The target was a MoaD/ThiS family protein from Thermoprotei.

Target sequence: MVKIKYIGYLAELAGRREEEFKINGKVKVKKLIEQRIKKGLEELVILVNGLPGSLETLVDDDDIVSILPVISGG

Starting minibinder sequence: QRLNSVRETRREMIRQLRRLGPAFRVLNEDAPDDADTIEVEPRDPRYPEPDEIELDVRKFLRFFRDDVAALRRFFRRLLLNQ

Backbone model:
């Protein structure tokens, strides 16, 4: 199963901290999260299996995607 | 600019995370200099529940070996002000 983790305030926007489901073949990260995160998609920082990714990154059924919010700077 | 080792890469990643200030706390700073992972606790004031992410240092080294500036830009995207 693909696993998606919503970090920080994104967990509240998505309504869950994480989700798992099956996918067939490769799917863009954007397709996986666009129904959960309706606003600000282009501002998200995305990790795929601990490595930088993007909304356009293709992921497989065993991948782990972490979606990080932009946090006010210090 | 190049990254030449896991140790150099880990050091640079931790440096970048420290520049983000209180937004991201490094949990395993006491790990060896060449540890393969950095464990980070994001600190989002809009969501008080703790969470943890893991960055893969060897993957960062492979991905950013010839472009340290790109690595620095990745971490800077974690702040609202560019």
């Amino acid at each position: 199963m693909v696993k998606i983790k919503y970090i920080g305030y994104l967990a509240e926007l998505a309504g869950r901290r994480e989700e798992e489901f099956k996918i067939n073949g490769k799917v863009k990260v954007k397709k996986l999260i666009e129904q959960r995160i309706k606003k600000g998609l282009e501002e998200l920082v995305i990790l795929v299996n601990g490595l930088p990714g993007s909304l356009e990154t293709l992921v497989d059924d065993d991948d782990i995607v972490s979606i990080l919010p932009v946090i006010s700077g210090g | 600019q190049r990254l030449n080792s896991v140790r150099e890469t880990r050091r640079e990643m931790i440096r970048q995370l420290r520049r983000l200030g209180p937004a991201f706390r490094v949990l395993n700073e006491d790990a060896p200099d060449d540890a393969d992972t950095i464990e980070v606790e994001p600190r989002d004031p809009r969501y008080p529940e703790p969470d943890e992410i893991e960055l893969d240092v060897r993957k960062f080294l492979r991905f950013f070996r010839d472009d340290v500036a790109a690595l620095r830009r990745f971490f800077r995207r974690l702040l609202l002000n560019q």

All structures and shifts in binding described here were computed, with none measured in the lab.

## Step 1: Leu80 to isoleucine

The mutation p.Leu80Ile left predicted binding about the same. In the binder's C-terminal loop, leucine rested against the target's Val70 and Ser72. Isoleucine kept those contacts and added packing and a backbone hydrogen bond with target Ile71, to no evident benefit. The starting design remained the running best.

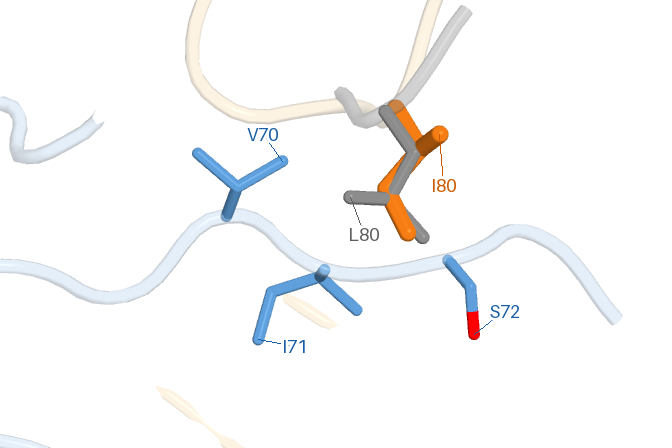
The p.Leu80Ile site, with the old side chain gray, the new one orange, and target Val70, Ile71 and Ser72 blue. Dashes in these pictures mark polar contacts in a single prediction; the discussion ignores those that don't recur across predictions.

## Step 2: Arg77 to valine

With p.Arg77Val, the design was predicted to bind worse. Arginine had reached from the binder's third helix to hydrogen-bond with the backbone of target Leu44. Valine's short, nonpolar side chain cannot make that bond, a plausible cause, although the variant could not be placed reliably.

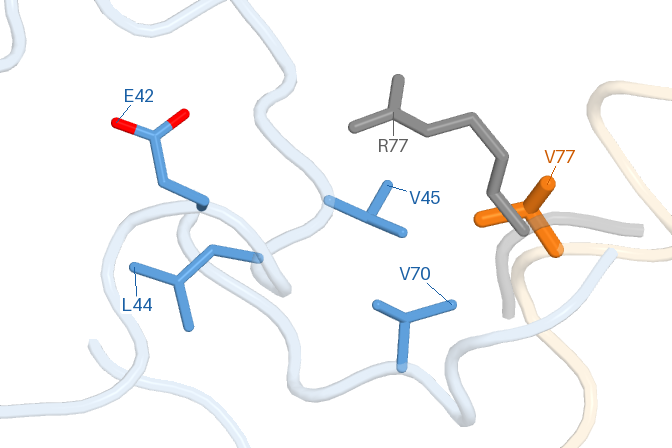
Binder p.Arg77Val beside target Glu42, Leu44, Val45 and Val70.

## Step 3: Leu79 to histidine

The loop mutation p.Leu79His was expected to help, and it joined the running best. Leucine had only grazed the target's tail, from Val70 to Gly73. Histidine settled against target Ile71 and made a backbone hydrogen bond with it, while binder Phe60 gained contact with target Leu51. These gains apparently outweighed lost packing elsewhere on the target's Tyr9 and Leu68.

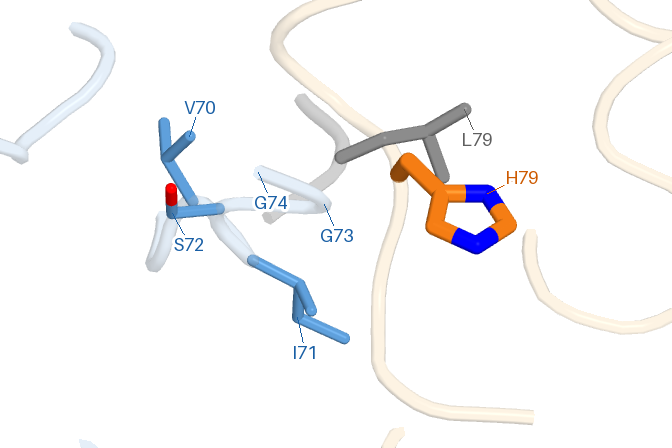
Binder p.Leu79His along the target's tail, Val70 to Gly74.

## Step 4: Phe60 to threonine

The p.Phe60Thr variant was predicted to bind far worse. From the second helix, phenylalanine had covered the target's Leu51 and Pro52, whereas threonine hardly reached that loop. Binder Leu55 also lost target Leu47, and binder Asp56 lost target Gly50, suggesting that the large ring helped seat the neighboring strand.

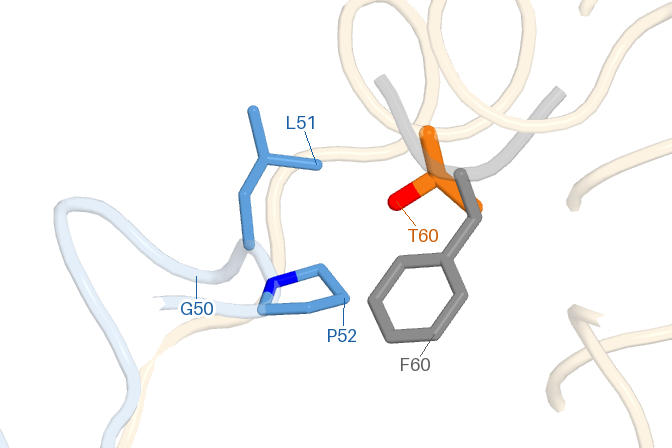
Binder p.Phe60Thr facing target Gly50, Leu51 and Pro52.

## Step 5: Tyr47 to histidine

Introducing p.Tyr47His was expected to hurt badly. This loop tyrosine lay against the target's Gly8, Tyr9 and Ala11. Histidine traded Tyr9 for target Glu12, and binder Phe60 slipped off target Leu51. The smaller, more polar ring probably made a poorer cover for this patch.

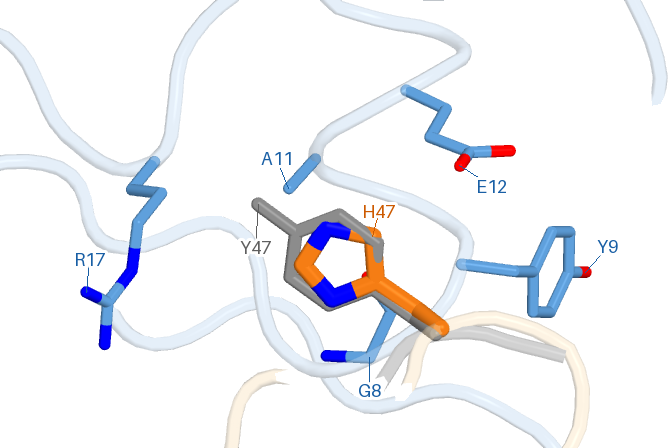
Binder p.Tyr47His among target Gly8, Tyr9, Ala11, Glu12 and Arg17.

## Step 6: Asp56 to alanine

Predicted binding was far worse after p.Asp56Ala. In the third strand, aspartate had touched target Gly50 and shared a backbone hydrogen bond with it. No trustworthy arrangement emerged for the variant. Alanine has the same backbone groups, so that bond alone does not explain the result.

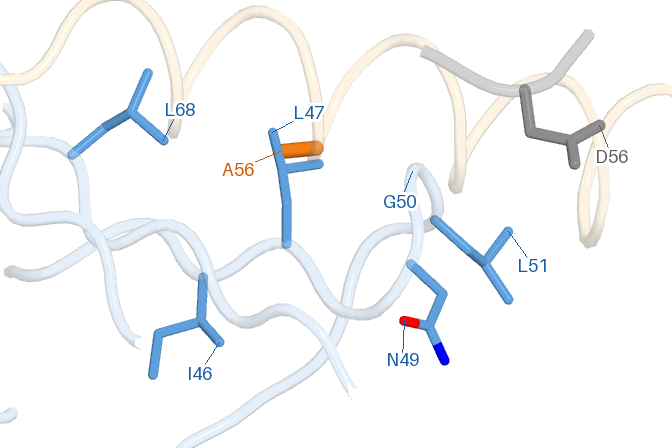
Binder p.Asp56Ala, overlaid on the earlier pose, near target Leu47, Asn49 and Gly50.

## Step 7: Pro50 to tyrosine

The design carrying p.Pro50Tyr was predicted to bind worse. Either residue hydrogen-bonded through its backbone to target Arg17, and binder Glu49 even gained packing on that arginine. The contacts leave the decline unexplained, though proline's rigidity may have steadied the binder's loop.

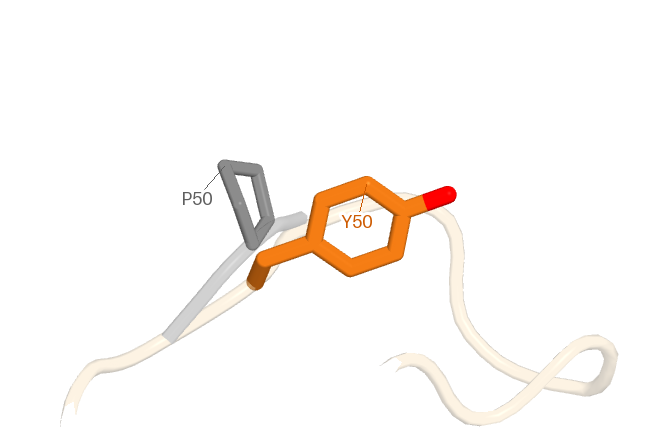
Binder p.Pro50Tyr, with no target residue near enough to draw.

## Step 8: Phe64 to serine

In the second helix, p.Phe64Ser was expected to hurt severely. Phenylalanine had leaned on target Pro52, and with serine the binder's placement became uncertain. Aromatic faces pair well with proline rings, an interaction that a small hydroxyl group presumably could not replace.

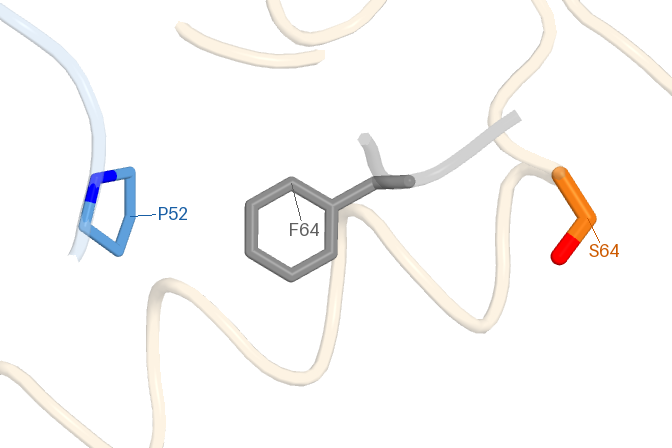
Binder p.Phe64Ser, overlaid on the earlier pose, beside target Pro52.

## Step 9: Asp44 to glycine

With p.Asp44Gly, the binder was predicted to bind far worse. The loop aspartate had sat against target Gly8 and hydrogen-bonded to the backbone of target Tyr9. The variant yielded no dependable complex. Glycine likely both removed this anchor and loosened the loop.

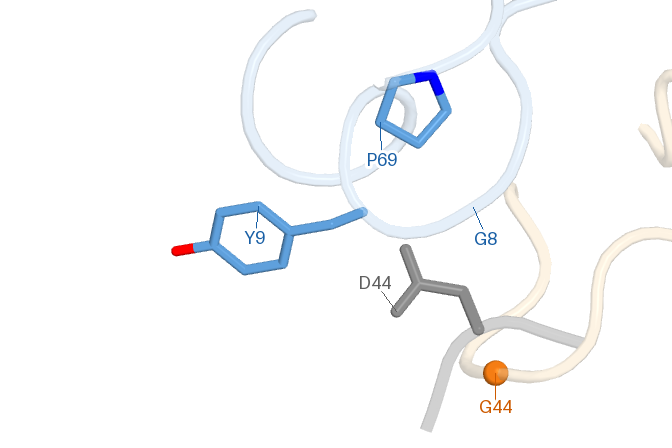
Binder p.Asp44Gly, overlaid on the earlier pose, near target Gly8, Tyr9 and Pro69.

## Step 10: Phe60 to aspartate

The mutation p.Phe60Asp was expected to hurt greatly. It replaced the ring covering target Leu51 and Pro52 with a short, charged group that is costly to bury, and no clear binding geometry remained. Like the threonine result, this pointed to a need for nonpolar bulk.

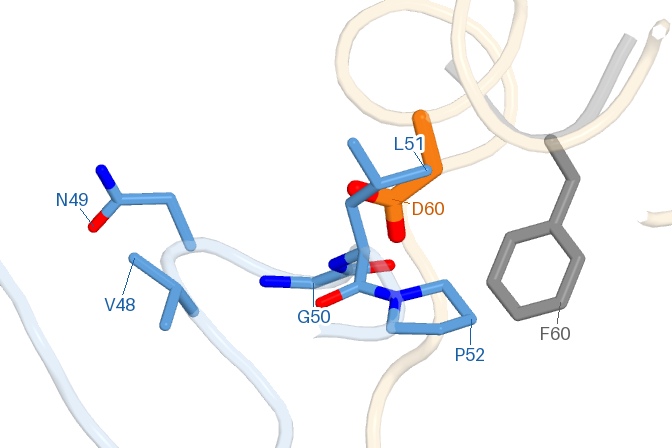
Binder p.Phe60Asp, overlaid on the earlier pose, by target Val48 to Pro52.

## Step 11: Pro42 to valine

The p.Pro42Val variant was predicted to bind far better and became the running best. Both side chains touched target Ile7 from the second strand. Nearby, binder Asp51 gained a hydrogen bond to the backbone of target Gly8 but lost its salt bridge to target Lys5. Binder Glu49 exchanged its salt bridge with target Arg17 for packing. Valine suits strands much better than proline does, so improved backbone geometry may have driven the gain.

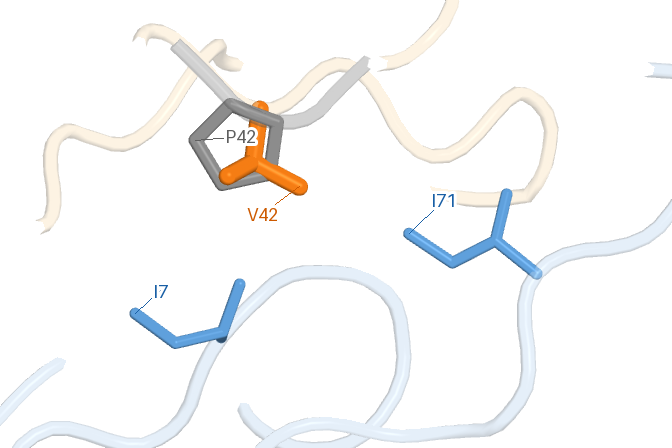
Binder p.Pro42Val with target Ile7 and Ile71.

## Step 12: Phe63 to methionine

Predicted binding hardly moved with p.Phe63Met, which was not kept. Methionine preserved this second-helix position's contact with target Leu51 and also reached the adjacent Pro52, while binder Leu78 lost its backbone hydrogen bond with target Ile71. Another large nonpolar side chain evidently sufficed here.

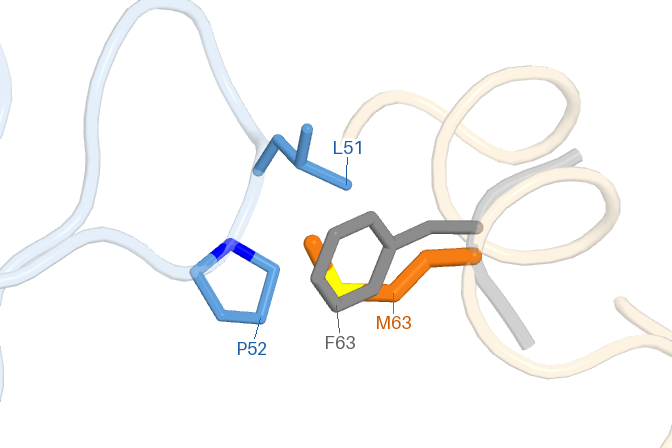
Binder p.Phe63Met next to target Leu51 and Pro52.

## Step 13: Ile53 to asparagine

In the third strand, p.Ile53Asn was expected to hurt sharply. Isoleucine had nestled against the target's Ile7 and Leu47, while the asparagine variant could not be positioned with confidence. A polar amide probably found few hydrogen-bond partners among these hydrocarbon side chains.

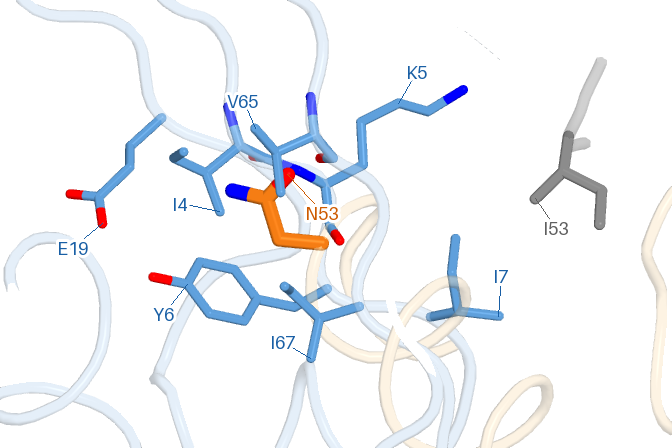
Binder p.Ile53Asn, overlaid on the earlier pose, near target Lys5, Tyr6 and Ile7.

## Step 14: Asp51 to glutamate

After p.Asp51Glu, the design was predicted to bind worse. Both acids, sitting in the third strand, touched target Ile7 and formed a salt bridge with target Arg17. The longer glutamate added packing and a salt bridge with target Lys5 but gave up the hydrogen bond to target Gly8's backbone, which seemingly mattered more.

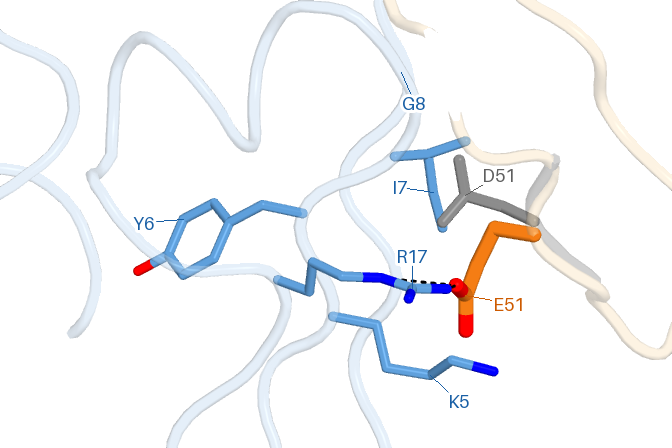
Binder p.Asp51Glu among target Lys5, Ile7, Gly8 and Arg17.

## Step 15: Phe74 to valine

The third-helix mutation p.Phe74Val was expected to hurt. Phenylalanine spanned the target's Val45, Leu47 and Pro52, but valine reached only Pro52, and binder Arg77 also lost touch with target Val45. Being nonpolar was apparently insufficient without the size to cover the patch.

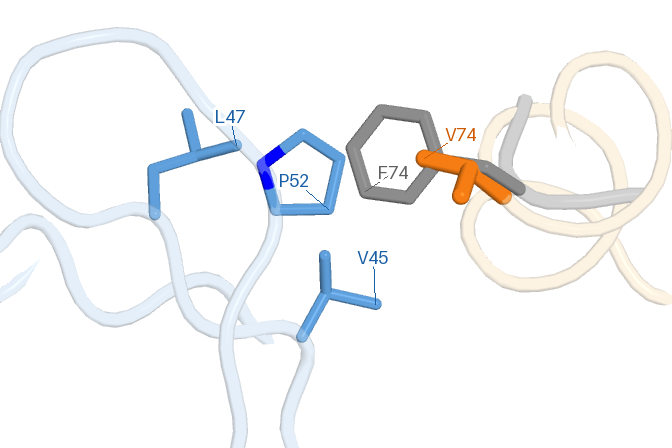
Binder p.Phe74Val opposite target Val45, Leu47 and Pro52.

## Step 16: Lys59 to isoleucine

Binding was predicted to be far worse with p.Lys59Ile. In the second helix, isoleucine retained lysine's contact with target Leu51 but could not hydrogen-bond to the backbone of target Asn49. Binder Asp56 and Phe60 also let go of target Gly50 and Leu51, respectively, so lysine's amino group may have secured this whole region.

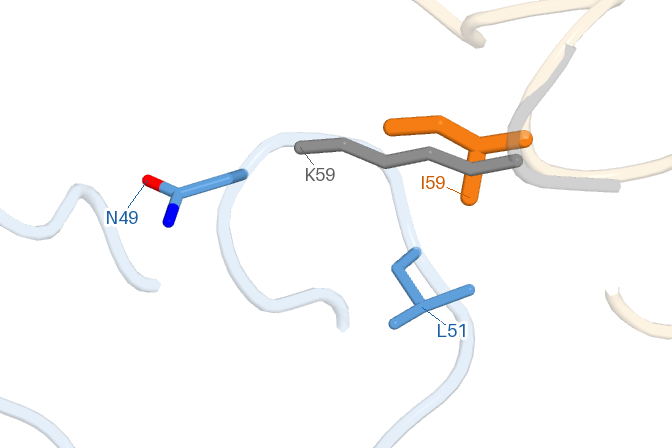
Binder p.Lys59Ile beside target Asn49 and Leu51.

## Step 17: Leu80 to arginine

The mutation p.Leu80Arg was expected to help and entered the running best. Arginine kept the loop's contact with target Val70 and added backbone hydrogen bonds with target Ile71 and Gly73, while binder Gln82 also met that glycine. Isoleucine had gained the Ile71 bond without benefit, albeit in an earlier design, so engaging Gly73 seemed the likelier explanation.

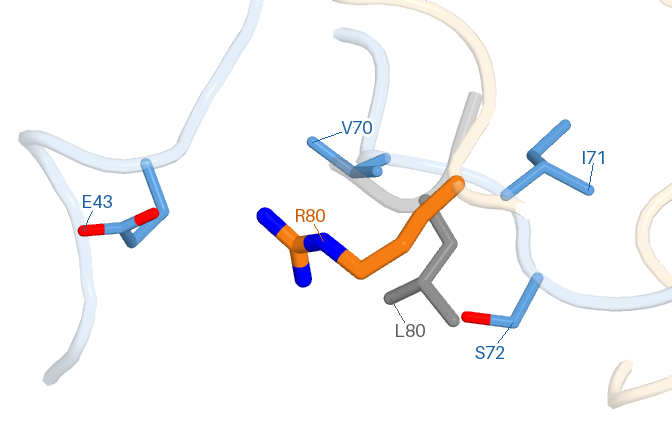
Binder p.Leu80Arg near target Glu43, Val70, Ile71 and Ser72.

## What the predictions favored

The overall best combined p.Pro42Val, p.Leu79His and p.Leu80Arg, and was predicted to bind far better than the start, with a confidently modelled interface.

Final sequence: QRLNSVRETRREMIRQLRRLGPAFRVLNEDAPDDADTIEVEVRDPRYPEPDEIELDVRKFLRFFRDDVAALRRFFRRLHRNQ

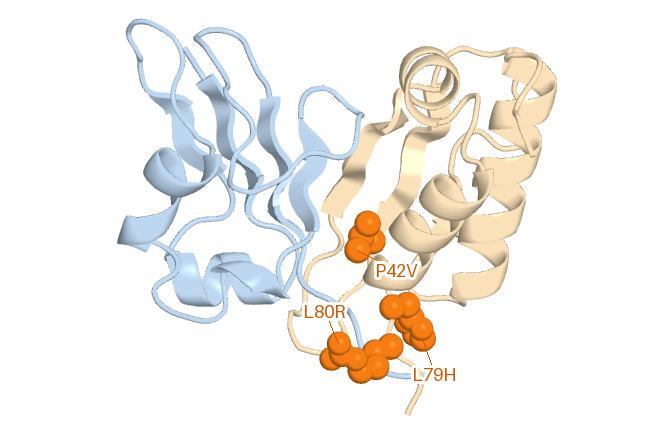
The final complex, with the target pale blue, the binder pale orange, and side chains differing from the start as orange spheres.

The predictions favored generous nonpolar cover for the target's Val45, Leu47, Leu51 and Pro52, supplied by binder Phe60, Phe64 and Phe74, with phenylalanine or methionine at 63. Against target Ile7, they preferred the branched, strand-friendly Val42 and Ile53 of the binder, and over target Gly8 and Tyr9, the broad ring of binder Tyr47.

Around this packing, they rewarded hydrogen bonds to the target's backbone: from short aspartates at binder positions 44 and 51, from long, basic Lys59 and Arg77, and along the target's tail from binder His79 and Arg80. They also favored keeping the binder's Pro50 and Asp56. The choices to avoid were proline at binder position 42, small or polar residues over the nonpolar patches, and giving up a side chain's bond to the target's backbone, even for an extra salt bridge.